The target is an SRPBCC family protein from Microbacteriaceae.

Target sequence: MTDIKAEADRLVADGVRSMTIERKESAAGAVLTISHVYPTGLDDLWDAIVDQQRLARWFGNVAGDFRVGGTYEVEGNATGTILTCNAPNGFSATWDFGGGTSDIRVRLAPEGDGTRLTLEHAADVPYEFYDVFGPGATGVGWDQGLLGLAAYLALDTSAPVETTEWAASVDGLAFIRATAAAWGDAAIAAGETEESARASAARTADFFSGASEPQV

Starting minibinder sequence: MIDRRRVRSYAGFYAFVLREALERLREKRDLSPRERALLEGIEEIMEGGERDPEERDRVMREAVRYLRR

All structures and effects described here come from computation, and none was measured by experiment.

## Design 1: F13Y

Binder F13, in helix 1, packs against target F129, F133, A137, F207 and F208. With F13Y in place, the target is predicted to be engaged less well than by the parent, here the starting sequence. No reliable binding arrangement emerges, perhaps because the added hydroxyl is poorly accommodated among these nonpolar side chains.

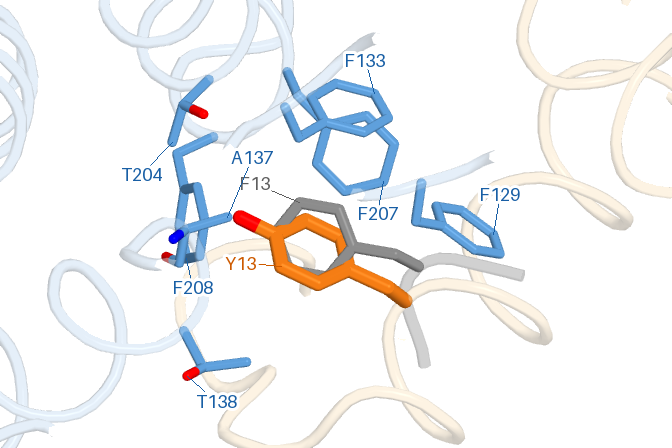
F13Y near target F129, F133, F207 and F208, with the old side chain in gray, the new one in orange and target residues in blue. Dashes in these pictures mark polar contacts in a single prediction; a bond that most other predictions lack is treated as absent in the text.

## Design 2: S9I

Binder S9, in the loop before helix 1, only grazes target F97 and T138. The predicted consequence of S9I for complex formation is a loss. The variant cannot be placed on the target with confidence. A larger, branched side chain may crowd this spot or distort the loop.

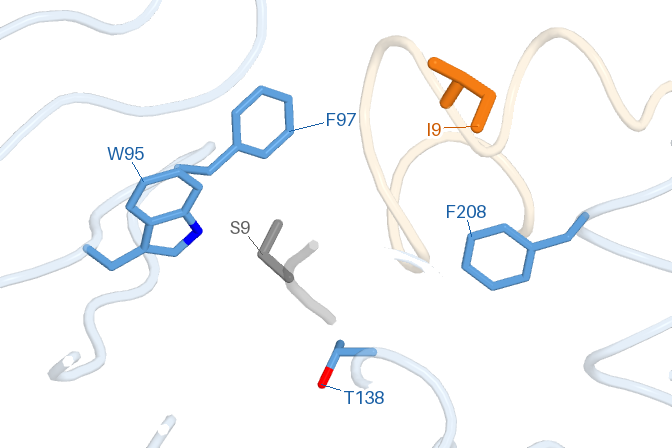
S9I near target W95, F97, T138 and F208.

## Design 3: R5K

Binder loop residue R5 rests against target E162 and A167 and hydrogen-bonds to the E162 backbone. If R5K is made, the parent is expected to be roughly matched as a binder. Lysine keeps the packing and reaches target I176 but lacks the hydrogen bond, which therefore seems dispensable. The parent is retained.

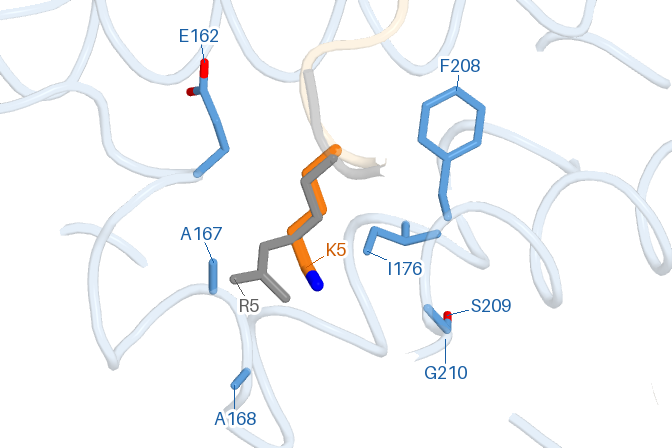
R5K near target E162, A167 and I176.

## Design 4: R8E

Binder loop residue R8 lies against target F59, W95, G141 and W142. It forms a salt bridge with target E162 and hydrogen-bonds to the G141 backbone, while its own backbone bonds to W95. Owing to R8E, the modelled complex weakens. Its geometry becomes uncertain, plausibly because a negative charge is unwelcome among aromatic rings and near E162.

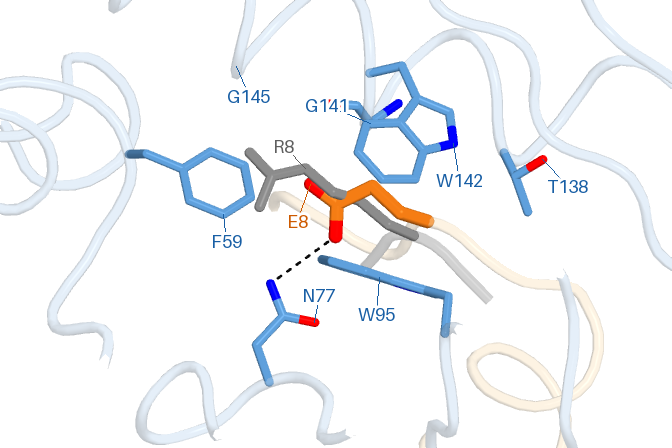
R8E near target F59, W95, G141 and W142.

## Design 5: D57R

Binder D57, in helix 3, has no persistent contact with the target. If the binder undergoes D57R, the complex is predicted to form more readily. R57 packs against target Y127 and E128, and binder R61 gains a salt bridge with target D131. Reversing the charge probably suits this acidic stretch of the target. This design becomes the parent.

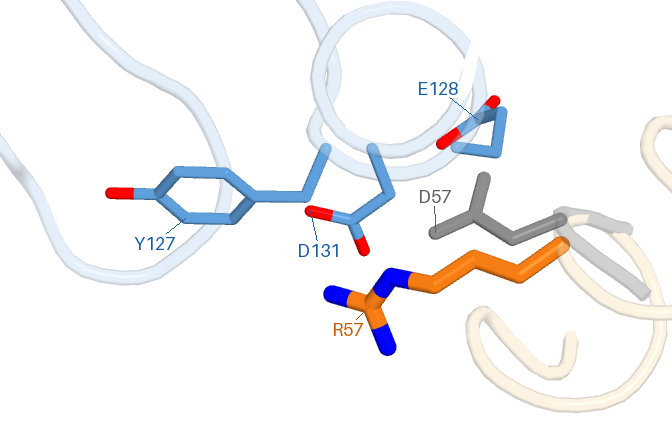
D57R near target Y127, E128 and D131.

## Design 6: R8K/F13I

Binder R8 has the contacts described above, and F13 sits among target F129, F133, A137, T138, F207 and F208. With R8K/F13I in place, predicted engagement of the target is far better than the parent's.

K8 preserves the packing and the backbone hydrogen bond to target W95, but loses the E162 salt bridge and the bond to G141. I13 keeps its predecessor's neighbors except T138. The smaller side chains may fit more comfortably, although the contacts do not explain the gain and neither replacement can be credited alone. Both are carried forward.

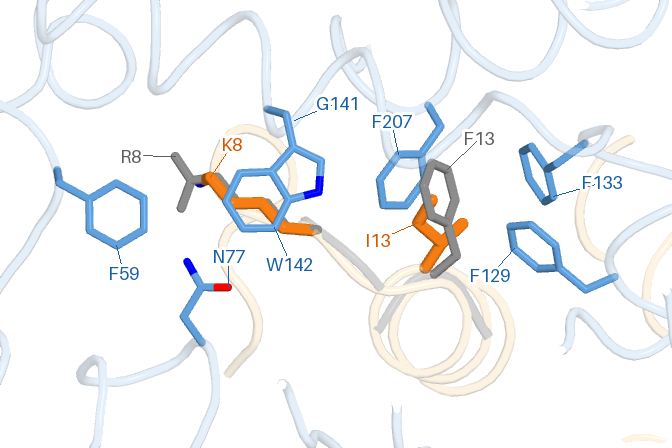
R8K/F13I near target F59, W142, F129, F133 and F207.

## Design 7: R5F/R69I

Binder R5 packs against target E162 and A167, while the terminal R69 brushes target S212 and V216. For complex formation, R5F/R69I is computed to make little difference. F5 adds target A168 and I176, and I69 meets target F133, R203, D206 and F207. Binder K8 gains a salt bridge to target E162 as binder R6 loses one, and binder V7 and A11 lose packing. Gains and losses may cancel, and the parent stays.

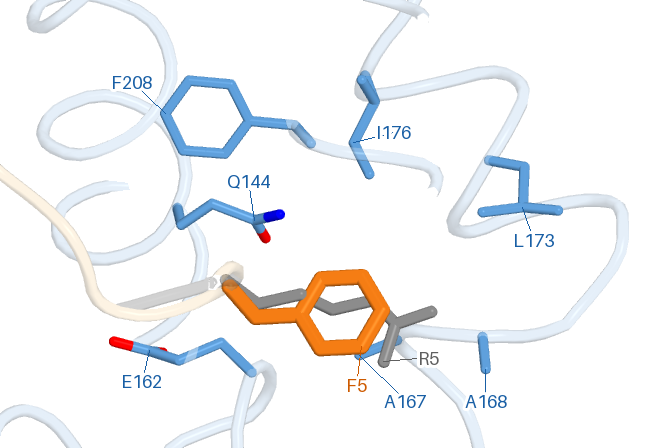
The R5F replacement near target E162, A167, A168 and I176.

## Design 8: I2S/V17A

Binder loop residue I2 contacts target F97, and V17 in helix 1 contacts target F133 and F207. If I2S/V17A is made, the parent is expected to remain the better binder. S2 has no lasting contact, A17 scarcely reaches F207, and the salt bridge from binder R6 to target E162 disappears. Reduced hydrophobic packing is a likely cause, but it cannot be assigned to either position.

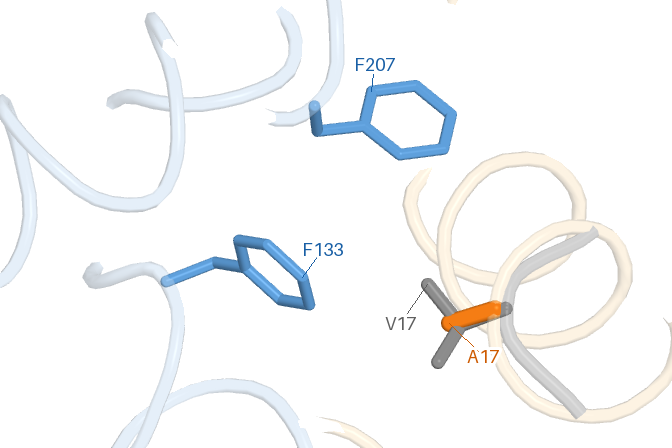
The V17A replacement near target F133 and F207.

## Design 9: R69T

Binder R69 makes only glancing contact with target S212 and V216. After R69T, the modelled complex holds about as well as before. Threonine makes no consistent contact, suggesting that this terminal side chain contributes little. The replacement is not kept.

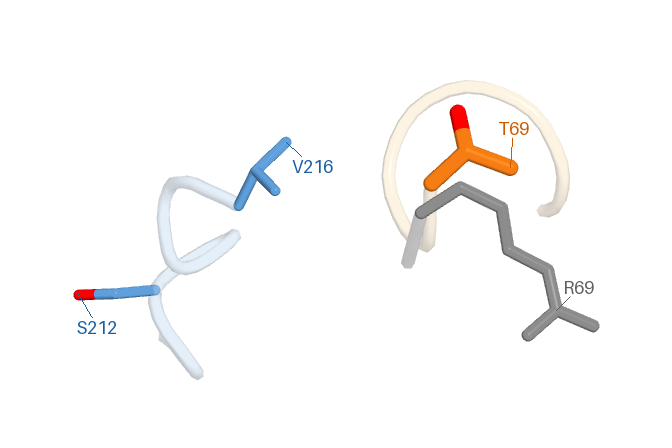
R69T near target S212 and V216.

## Design 10: G12I

Binder G12, in helix 1, lightly touches target F97. If the binder undergoes G12I, the complex is predicted to form less readily. Isoleucine packs against target N77 and F97, and binder K8 and S9 gain hydrogen bonds. However, binder R4 loses target F208 and binder V17 loses target F207. The added bulk may push the binder away from those rings.

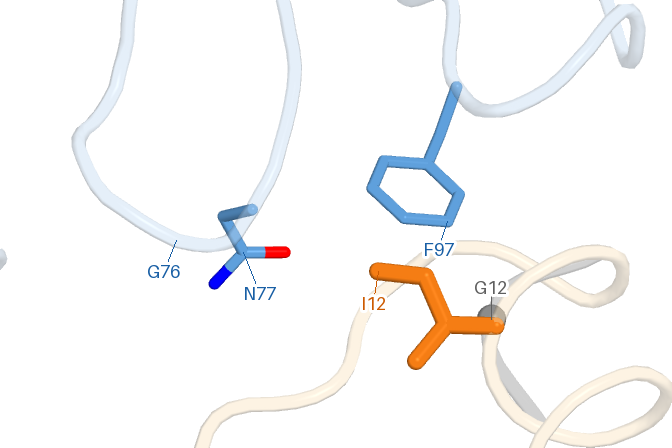
G12I near target G76, N77 and F97.

## Design 11: I13L

Binder I13 is surrounded by target F129, F133, A137, F207 and F208. With I13L in place, the target is predicted to be engaged far less well than by the parent. Leucine exchanges F133 for T138, binder V7 loses target F207, and binder Y10 shifts from target P126 toward A123, P135 and T138. Since the two residues are isomers, side-chain shape probably matters here as well as hydrophobicity.

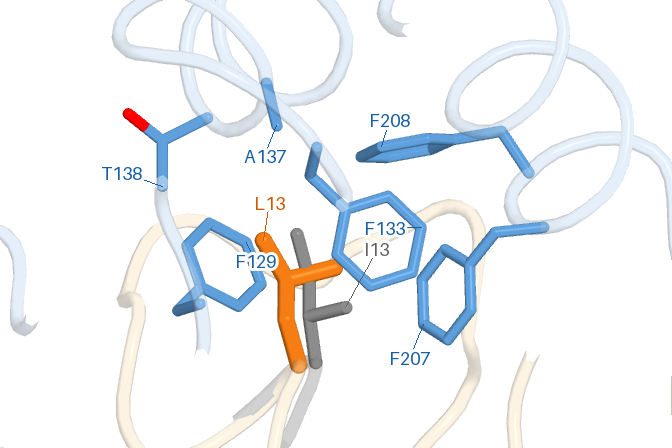
I13L near target F129, F133, T138, F207 and F208.

## Design 12: V17T

Binder V17 lies against target F133 and F207. The computed effect of V17T on complex formation is essentially neutral. Threonine, similar in shape but more polar, touches both rings only lightly, so close packing here appears not to be essential. The parent is unchanged.

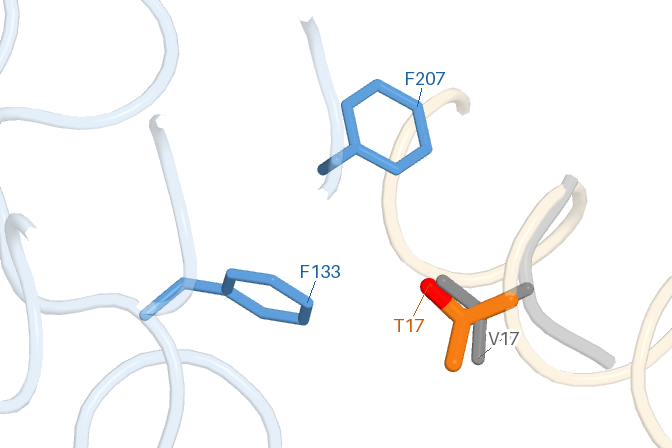
V17T near target F133 and F207.

## Design 13: V7E/Y14H

Binder loop residue V7 contacts target F207, and Y14 in helix 1 contacts target E128. If V7E/Y14H is made, the parent is expected to be by far the better binder. No dependable model of the complex results. Placing a carboxylate against F207 may be costly, but histidine could also contribute, and neither replacement is tested alone.

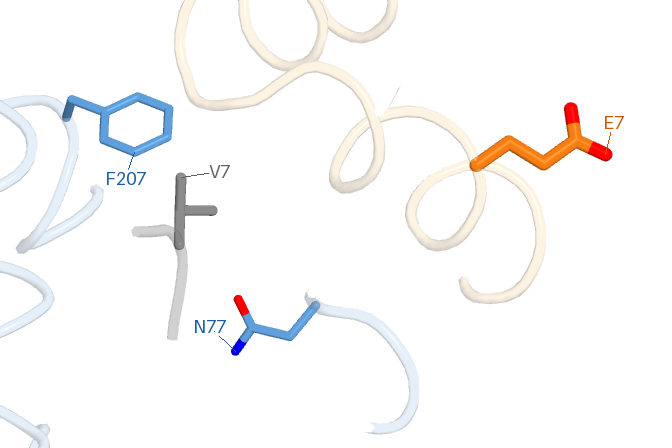
The V7E replacement near target N77 and F207.

## Design 14: I13H

Binder I13 occupies the cluster of target F129, F133, A137, F207 and F208. Owing to I13H, the predicted complex weakens. Histidine retains F129, F133 and F207 but loses A137 and F208, and binder A11 loses target F97. A flat, polar ring probably suits this hydrophobic site less well than isoleucine does.

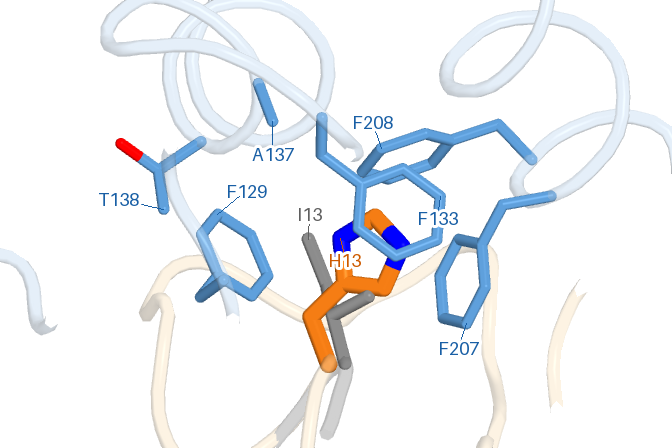
I13H near target F129, F133, A137, F207 and F208.

## Design 15: Y10I

Binder Y10, in helix 1, packs against target P126 and F129. If the binder undergoes Y10I, the complex is expected to form less readily. Isoleucine keeps F129 and picks up target V125 and T138, but loses P126. Aromatic rings often stack well on proline, and a branched aliphatic group may be a poor substitute.

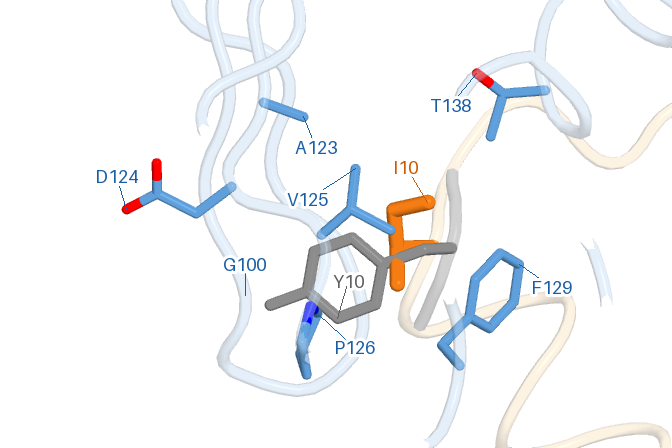
Y10I near target V125, P126, F129 and T138.

## Design 16: Y10G

The parent's Y10 again rests on target P126 and F129. With Y10G in place, modelled engagement of the target is far worse than the parent's. The binder no longer adopts a well-defined position. Glycine removes all side-chain packing and may also loosen the helix, which would explain a greater penalty than with isoleucine.

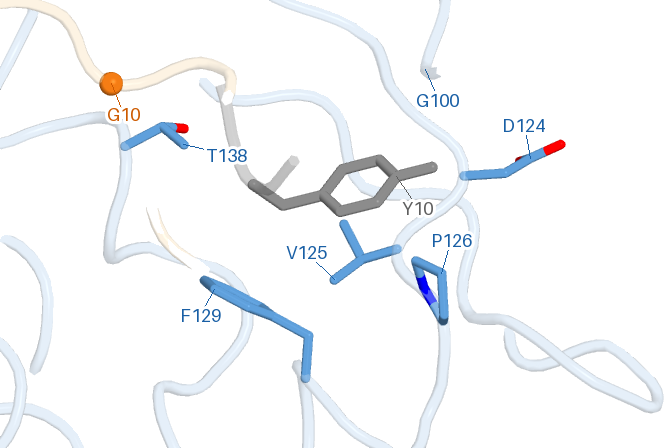
Y10G near target V125, P126 and F129.

## Design 17: M60K

Binder M60, in helix 3, contacts target V132. For M60K, the predicted result is a loss in complex formation. Lysine finds no stable partner, and binder V7, I13 and V17 lose packing against target F207, F208 and F133, respectively. Despite the acidic residues nearby, this position seems better served by a nonpolar side chain.

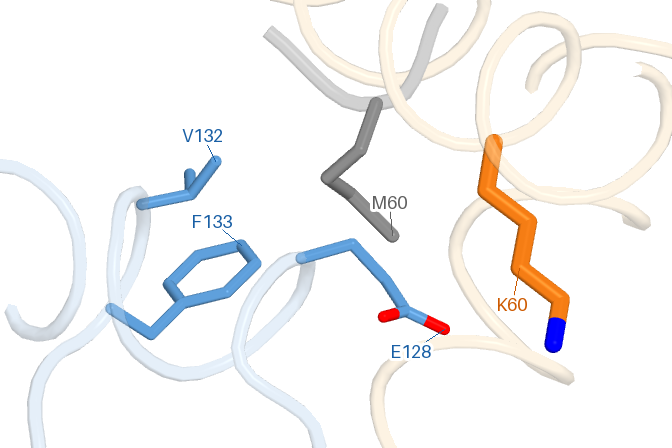
M60K near target E128, V132 and F133.

## Design 18: Y14M

Binder Y14 packs against target E128. If Y14M is made, the parent is predicted to be outperformed as a binder. Methionine keeps E128 and adds target F129, while binder Y10 gains target A123 and binder M60 gains target E128. The flexible side chain may let both helices settle more closely against the target. The replacement is kept.

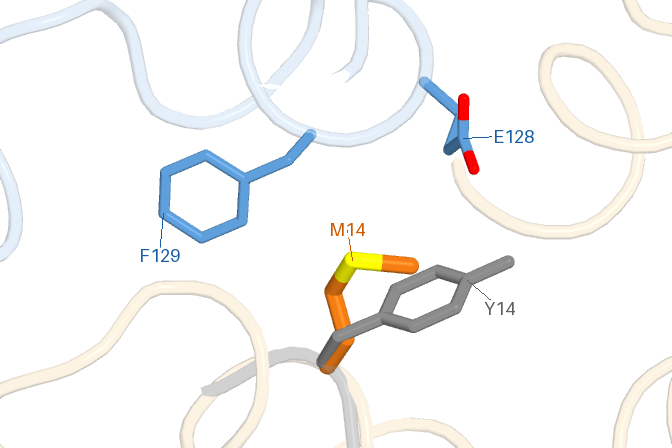
Y14M near target E128 and F129.

## Final design

The best design overall is design 18, which carries R8K/F13I/Y14M/D57R. It is predicted to bind far better than the starting sequence, and its interface is modelled with confidence.

Final sequence: MIDRRRVKSYAGIMAFVLREALERLREKRDLSPRERALLEGIEEIMEGGERDPEERRRVMREAVRYLRR

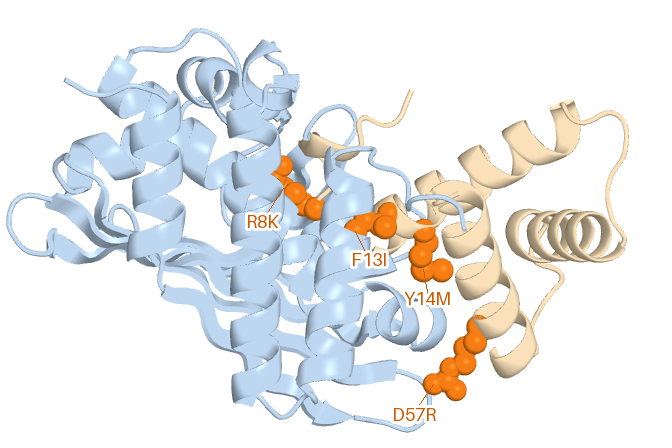
The final complex, with the target in pale blue, the binder in pale orange and the side chains that differ from the start as orange spheres.

## What the predictions favor

In the binder's N-terminal loop, the predictions favor a long, positively charged side chain at position 8, against target F59, W95, G141 and W142. Binder R4 covers target F207 and F208, and binder R6 pairs with target E162, although neither is varied here.

In helix 1, they favor isoleucine at position 13 among target F129, F133, F207 and F208. Tyrosine is preferred at position 10, against target P126 and F129, and methionine at position 14, against target E128 and F129. Small residues suit positions 9 and 12.

In helix 3, they favor arginine at position 57, facing acidic target E128 and D131, and nonpolar methionine at position 60. Binder positions 5 and 69 appear tolerant, and position 17 accepts threonine.

The predictions argue against an acid at binder position 8, polar rings or leucine at 13, isoleucine at 9 or 12, removal of the ring at 10, and lysine at 60. The pairs I2S/V17A and V7E/Y14H are also disfavored, though their individual effects remain unresolved.